# Mutating a nanobody against a nuclear transport factor 2 family protein

The target was a nuclear transport factor 2 family protein from a Chloroflexota bacterium.

Target sequence, possibly a single domain: MGKISLEDRFEIIDLCSVYNYTVDQADGVGWAATFTEDGVFAGPAGQAEGREALVAFCGQLAEAFPGGMHFTDNHLFELDGDTCNHKCFLDFKVPSPDGSVASILLGYEDVIVKVDGEWLFKRRDVVSVTGYGQSLPE

Starting nanobody, numbered sequentially rather than by an antibody scheme: QVQLQESGGGLVQAGGSLRLSCTTSGFTVSKIALSWFRQAPGEEREFVGRIYPTGGLTRYADSVKGRFTISRDNAKNTFYLQMNSLKTEDTAVYYCAAYTENSPYYYWGQGTQVTVSS

A model of the two together, with the target as the first chain:
Amino acid sequence: MGKISLEDRFEIIDLCSVYNYTVDQADGVGWAATFTEDGVFAGPAGQAEGREALVAFCGQLAEAFPGGMHFTDNHLFELDGDTCNHKCFLDFKVPSPDGSVASILLGYEDVIVKVDGEWLFKRRDVVSVTGYGQSLPE
Amino acid sequence: QVQLQESGGGLVQAGGSLRLSCTTSGFTVSKIALSWFRQAPGEEREFVGRIYPTGGLTRYADSVKGRFTISRDNAKNTFYLQMNSLKTEDTAVYYCAAYTENSPYYYWGQGTQVTVSS
């Protein structure tokens, strides 16, 4: 397993940013374009495989969480040729009609592949971050 | 019918500029992601850049960042690739390609030749 180059690191971070902007704007076509043609999103609310299913899932998410915003950070990269195993935290903020904002803390575990010189999500899994920090000493 | 057609290719000296156009028909251009790819003889196809329906967002391959700019003109159903500071290694056939929400397939243009001479 090799260390990621600065160029690849920034390209993958940019990919994550485009993912977040497109899904937050209910842009199903743009969001699906951050995945490979046969890409998979898998979360607790369901799974989508392939372009058509990803576009539809983006719309379902917008209906379920109006105004939701994805914030991702804490990126870790494990490069293996044209494949990058990537993980990060997600802070998904969901506003309510009463003006409050909830934070839903989750993780992403990703397989990102280089296709035609472009890094794209082959697979993104939503994972639990429950138990993070539970062992912290007093 | 859904169609993409590139134009504006040609011969240009290194350091020069060229603007390619991708004219679309049968698309709602504000709702598609439009990509540019290129392929030089004997090489694999290479991603150049993409403009997203989400306002103003673009991505570029590292080899063209800062030199190439993608834009959209919704009134003309046309996308552009502005290529500046051209290098001989930019010589290739350039293709535009698009996704739509109603098709599992990328739609491809026919390609336009760009030749950069030293």

All structures and binding effects here were computed rather than measured, so they may be mistaken.

## Trial 1: R50N

Binder Arg50, in CDR2, had no consistent target partner. Predicted affinity for R50N was badly compromised. The variant had no reliable binding pose, so contacts could not explain the loss, and the starting design remained the reference.

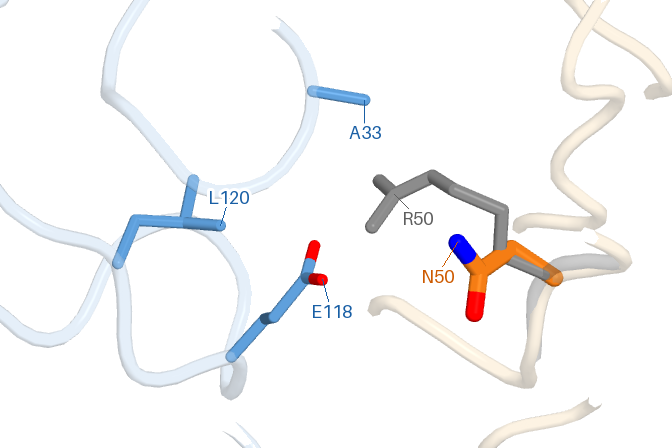
R50N overlaid on the earlier pose, with the old side chain gray, the new one orange, and target Ala33, Glu118 and Leu120 blue. Throughout, dashed lines are the polar contacts of just the one model drawn; the text counts only contacts that most of the models share.

## Trial 2: R59D

Binder Arg59, also in CDR2, likewise lacked a settled contact. When the binder was modified through R59D, its predicted affinity fell sharply. No dependable pose emerged. Reversing the charge may have been costly against this acidic target.

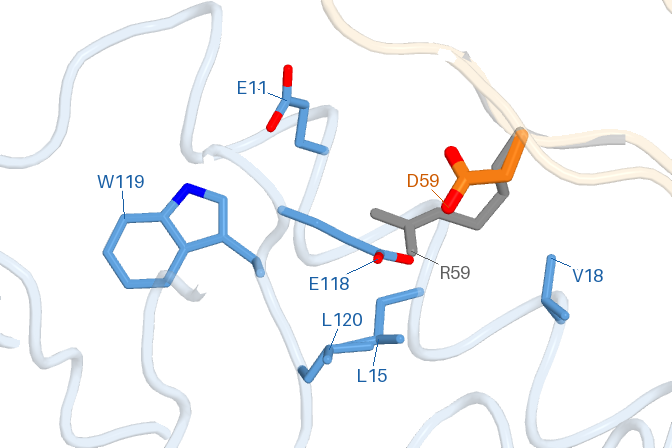
R59D overlaid on the earlier pose, near target Glu11, Leu15, Val18 and Glu118.

## Trial 3: Y99F

Binder Tyr99, in CDR3, made no persistent contact. Following Y99F, modelled affinity decreased greatly. Only a hydroxyl was removed, yet the binder could not be placed reliably, and the contacts offered no explanation.

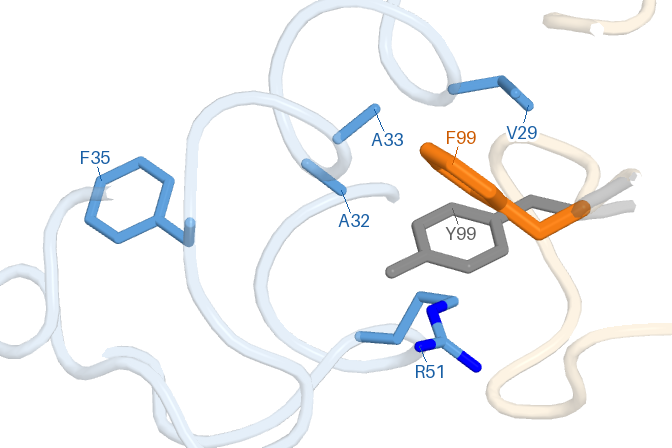
Y99F overlaid on the earlier pose, near target Val29, Ala33 and Arg51.

## Trial 4: K31T+A33V

Neither Lys31 nor Ala33, in the binder's CDR1, had a regular partner. The binder bearing K31T+A33V was predicted to engage the target more tightly than the reference did, and took its place.

Thr31 grazed target Val29, while Val33 rested against target Val29 and Ala33. The pose shifted, bringing binder Thr54 against target Asp27 and binder Tyr99 against Val29, though it also put binder Asp62 near the similarly charged target Glu7. Valine plausibly suited the small hydrophobic patch, but neither mutation was tested alone.

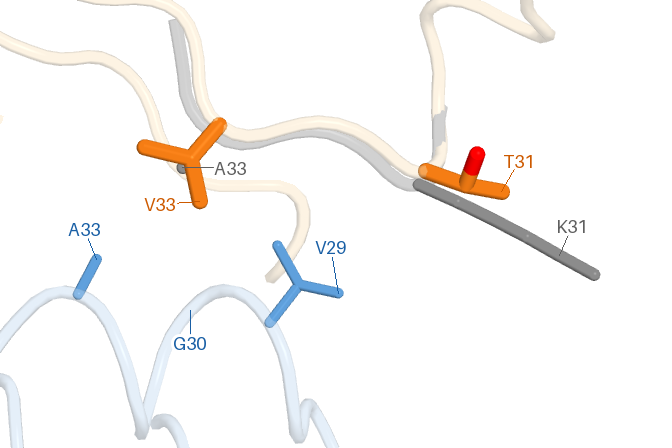
K31T+A33V with target Val29, Gly30 and Ala33.

## Trial 5: Y99L

Binder Tyr99 now lay against target Val29, Ala32, Ala33 and Arg51. Once Y99L was made, the predicted interaction was greatly strengthened, and this variant became the reference.

Leu99 kept the contacts with Ala33 and Arg51. Binder Pro104 gained packing against target Glu52, while binder Thr54 lost its packing against Asp27. Since phenylalanine had fared poorly, albeit in the starting background, the benefit probably came from a smaller, branched shape fitting these helices rather than from losing the hydroxyl.

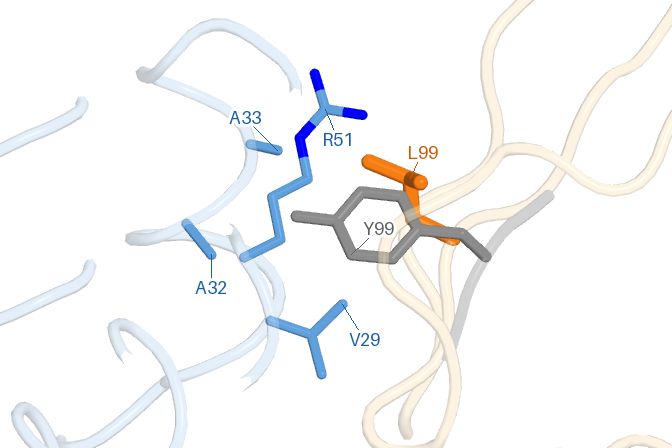
Y99L with target Val29, Ala32, Ala33 and Arg51.

## Trial 6: R50Y

In this reference, binder Arg50 formed a salt bridge with Glu118 on a target strand. Computed affinity for R50Y was severely compromised, and the mutation was dropped. No trustworthy pose remained, perhaps because a neutral ring could not replace the charge pairing.

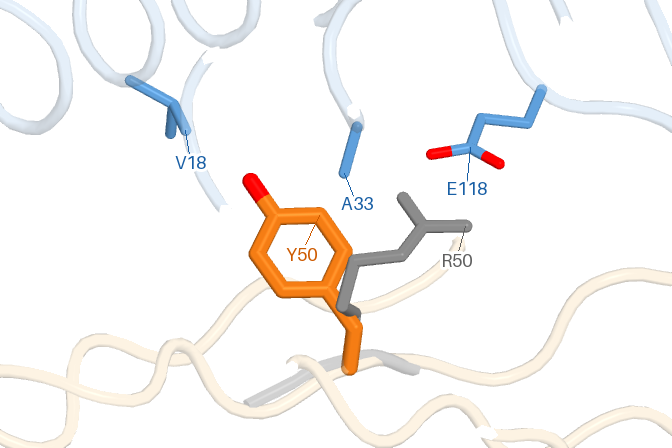
R50Y overlaid on the earlier pose, near target Val18, Ala33 and Glu118.

## Trial 7: I32V

Binder Ile32, in CDR1, had no lasting contact with the target. With the binder modified through I32V, predicted affinity held roughly steady. Valine found no partner either, which suggested that the missing methyl group mattered little to the interface. The reference kept isoleucine.

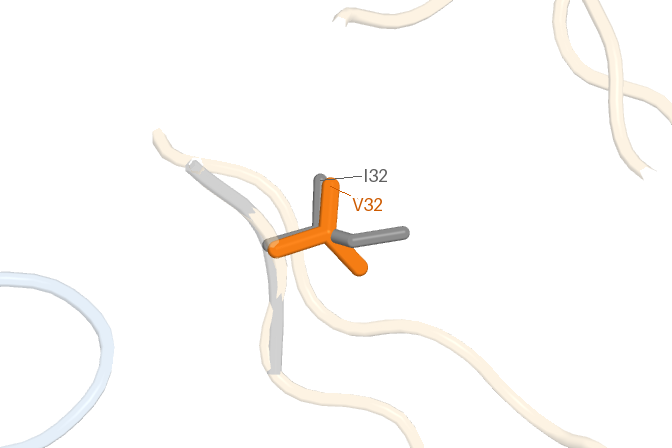
I32V, with no target residue close enough to draw.

## Trial 8: L57D+Y105H

Binder Leu57, in CDR2, leaned on target Val18, and Tyr105, in CDR3, on target Glu37. Following L57D+Y105H, predicted affinity decreased steeply against the reference. The variant had no convincing pose. Placing a carboxylate beside hydrophobic Val18 was a likely penalty, although the histidine's share could not be separated.

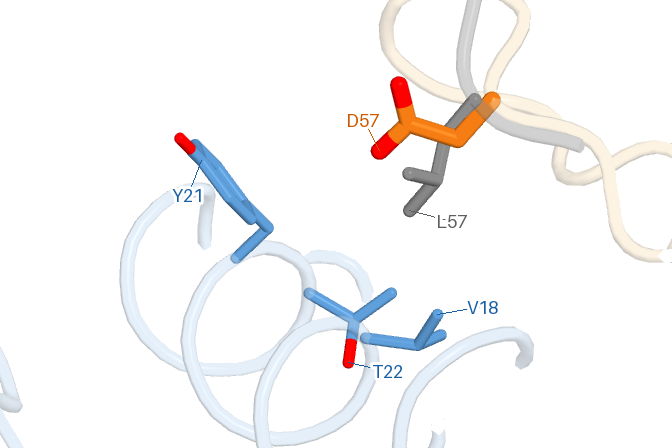
L57D with target Val18, Tyr21 and Thr22.

## Trial 9: R59I

Binder Arg59 hydrogen-bonded to the backbone of target Glu11, lay along Leu15 and Val18, and formed a salt bridge with Glu118. The binder bearing R59I was expected to engage the target far less tightly than the reference did.

Its placement became uncertain. Isoleucine offered hydrophobic surface but no charge or side-chain hydrogen bonds. Taken with R59D, this suggested that the position depended on arginine's reach and positive tip.

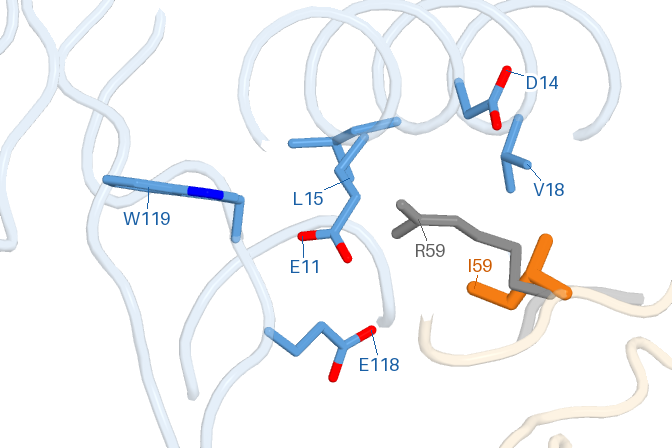
R59I overlaid on the earlier pose, near target Glu11, Leu15, Val18 and Glu118.

## Trial 10: V33M

Binder Val33 sat against target Val29 and Ala33. Once V33M was made, the modelled interaction was heavily undermined.

Met33 retained only Ala33. Binder Tyr52 picked up target Thr22, but the backbone hydrogen bond between binder Thr54 and target Asp27 disappeared, as did binder Leu99's packing against Ala33. The longer side chain probably crowded a snug site and displaced its neighbours.

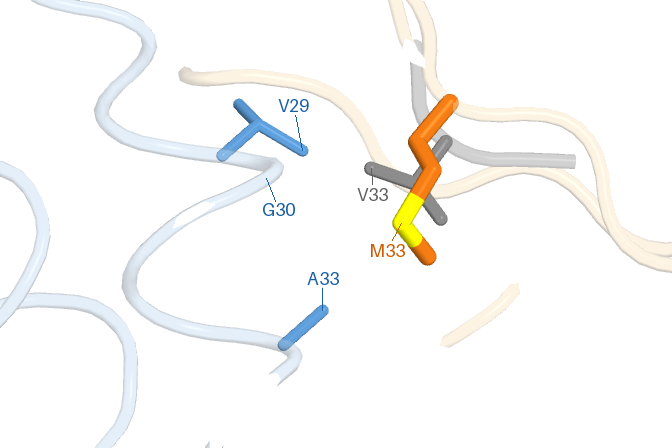
V33M with target Val29, Gly30 and Ala33.

## Trial 11: L57F

Binder Leu57 covered Val18 on a target helix. Predicted affinity for L57F was strongly compromised.

Phe57 met target Tyr21 instead, while binder Phe47 and Thr54 gained packing against target Asp116 and Asp27, respectively. The ring may have been too bulky for leucine's place on Val18, and the added contacts apparently did not compensate.

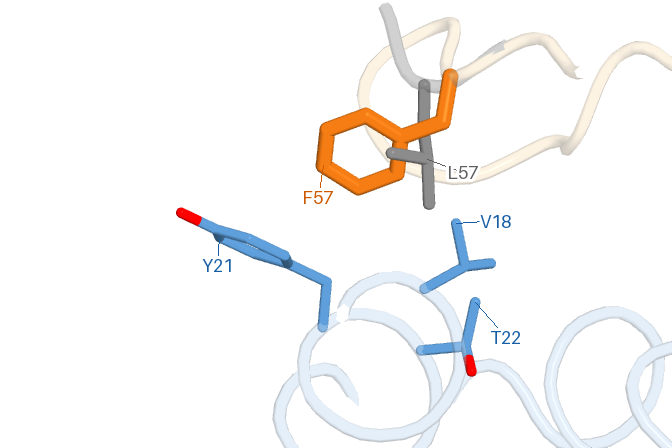
L57F with target Val18, Tyr21 and Thr22.

## Trial 12: Y52K

Binder Tyr52, in CDR2, spanned target Val18 and Gly30. When the binder was altered through Y52K, its computed affinity fell a long way. No reliable pose was found. A flat ring can lie close to a helix at a glycine, and a flexible, charged lysine was probably a poor substitute.

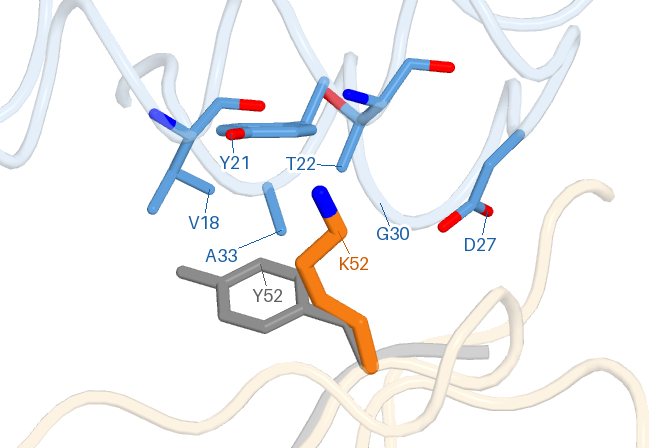
Y52K overlaid on the earlier pose, near target Val18, Asp27 and Gly30.

## Trial 13: R50E+L57T

Binder Arg50 paired with target Glu118, and binder Leu57 contacted Val18. Following R50E+L57T, expected affinity decreased drastically relative to the reference.

The complex had no well-defined arrangement. Glutamate would tend to repel Glu118, consistent with the other losses on replacing Arg50. Threonine may also have covered Val18 less well, so the blame could not be assigned.

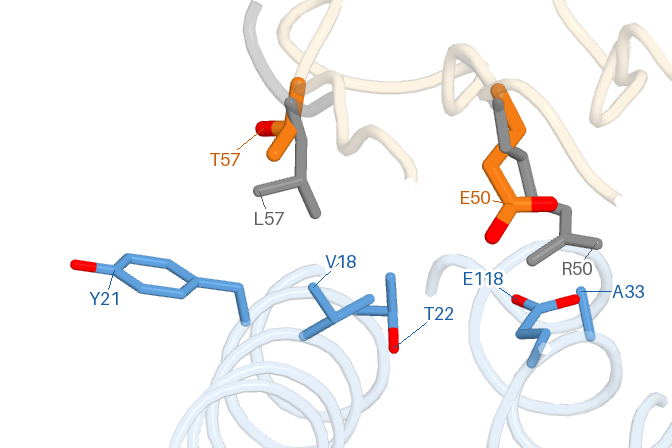
R50E+L57T overlaid on the earlier pose, near target Val18, Tyr21 and Glu118.

## Trial 14: E101V

Binder Glu101, in CDR3, only brushed target Val29, Glu52 and Val55. The binder bearing E101V was predicted to hold the target much less tightly than the reference did.

Val101 settled against Val29, but binder Pro104 lost its packing against target Glu52. A beta-branched residue may have reshaped the loop, gaining a local contact at the expense of the wider fit.

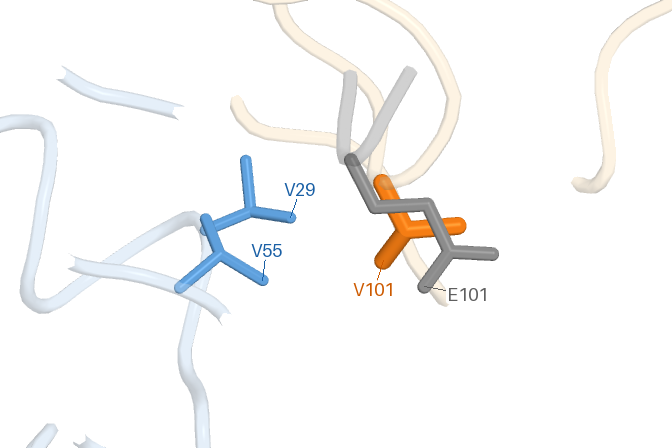
E101V with target Val29 and Val55.

## Trial 15: P104D+Y105P

In CDR3, binder Pro104 made a backbone hydrogen bond to target Arg51 and rested on Glu52, while binder Tyr105 lay against Glu37. Once P104D+Y105P was made, the predicted interaction was severely undermined.

Asp104 kept the hydrogen bond but lost the packing, and Pro105 scarcely reached Glu37. Lost surface, an added acid near glutamates and a relocated proline could each have contributed.

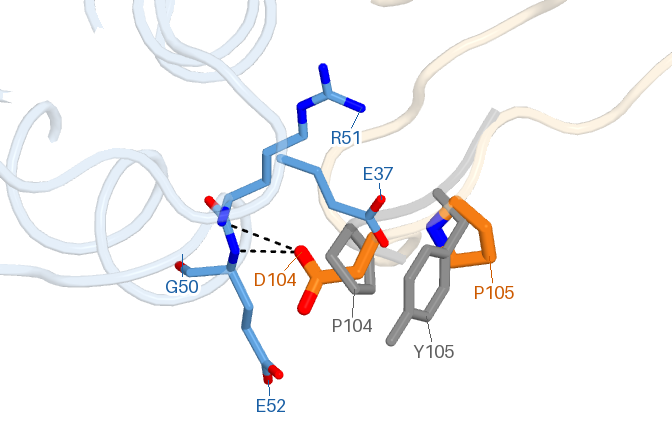
P104D+Y105P with target Glu37, Arg51 and Glu52.

## Trial 16: G55P

Binder Gly55, in CDR2, had no stable contact with the target. Predicted affinity for G55P was improved, and the variant became the reference.

Pro55 had no partner either, but neighbouring Thr54 regained its packing against target Asp27. That contact had not tracked the outcomes of Y99L or L57F, so it was unlikely to be the whole explanation. Proline may have stiffened the loop in a shape suited to binding.

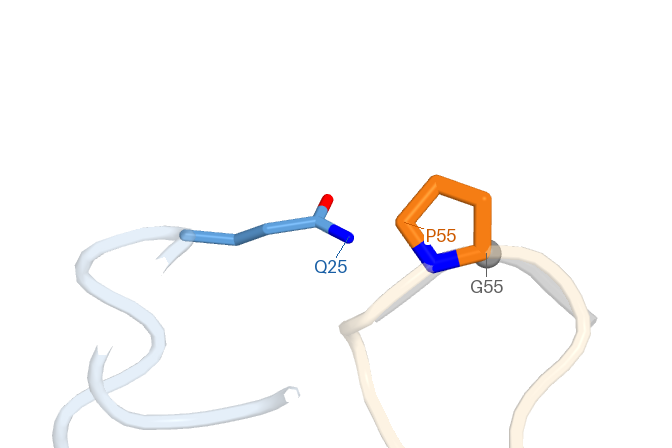
G55P with target Gln25.

## Trial 17: V33T+L57I

Binder Val33 still contacted target Val29 and Ala33, and binder Leu57 contacted Val18. With the binder modified through V33T+L57I, its predicted affinity fell, and the reference stood.

Thr33 only skimmed target Val29, Gly30 and Ala33, whereas Ile57 kept Val18 and added Tyr21. Swapping a methyl for a hydroxyl on a nonpolar patch was a plausible cause, but the isoleucine could not be ruled out.

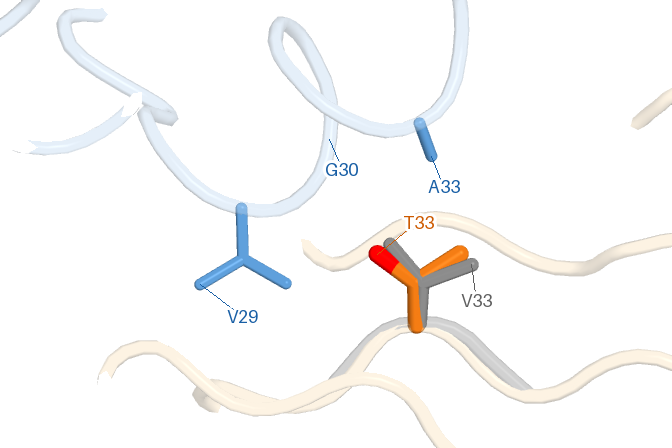
V33T with target Val29, Gly30 and Ala33.

## The design with K31T+A33V+G55P+Y99L

The best design came from trial 16. It had a confidently modelled interface and was predicted to bind far better than the starting nanobody.

Final sequence: QVQLQESGGGLVQAGGSLRLSCTTSGFTVSTIVLSWFRQAPGEEREFVGRIYPTPGLTRYADSVKGRFTISRDNAKNTFYLQMNSLKTEDTAVYYCAALTENSPYYYWGQGTQVTVSS

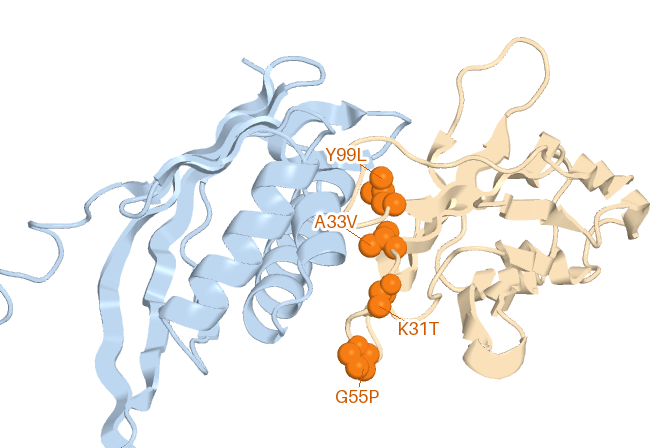
The final complex, with the target pale blue, the binder pale orange, and side chains that differ from the start as orange spheres.

## What this target wanted from a binder

The predictions favored positive charge facing the target's acidic residues. Binder Arg50 and Arg59 both paired with target Glu118, Arg59 also paired with Glu11, and every variant replacing either fared much worse. Framework Arg45 and Lys65 added salt bridges to target Asp116 and Asp14, respectively, and framework Phe37 and Phe47 also met Asp116, though none of these was mutated.

Against the target's helices, the predictions favored closely sized hydrophobic side chains: binder Val33 on Val29 and Ala33, binder Leu57 on Val18, binder Leu99 on Ala33 and Arg51, and the ring of binder Tyr52 across Val18 and Gly30. Loop shape seemed to matter as well, with Pro55 preferred beside Thr54, which hydrogen-bonded to target Asp27. CDR3 did best keeping Glu101, Pro104 and Tyr105, although the latter two were changed only in combinations.

The predictions argued against removing the CDR2 arginines, adding bulk at binder positions 33 or 57 and, less certainly, putting polar groups on the hydrophobic patches. A new contact alone was a poor guide, since V33M, L57F and E101V all made fresh contacts while losing much predicted affinity.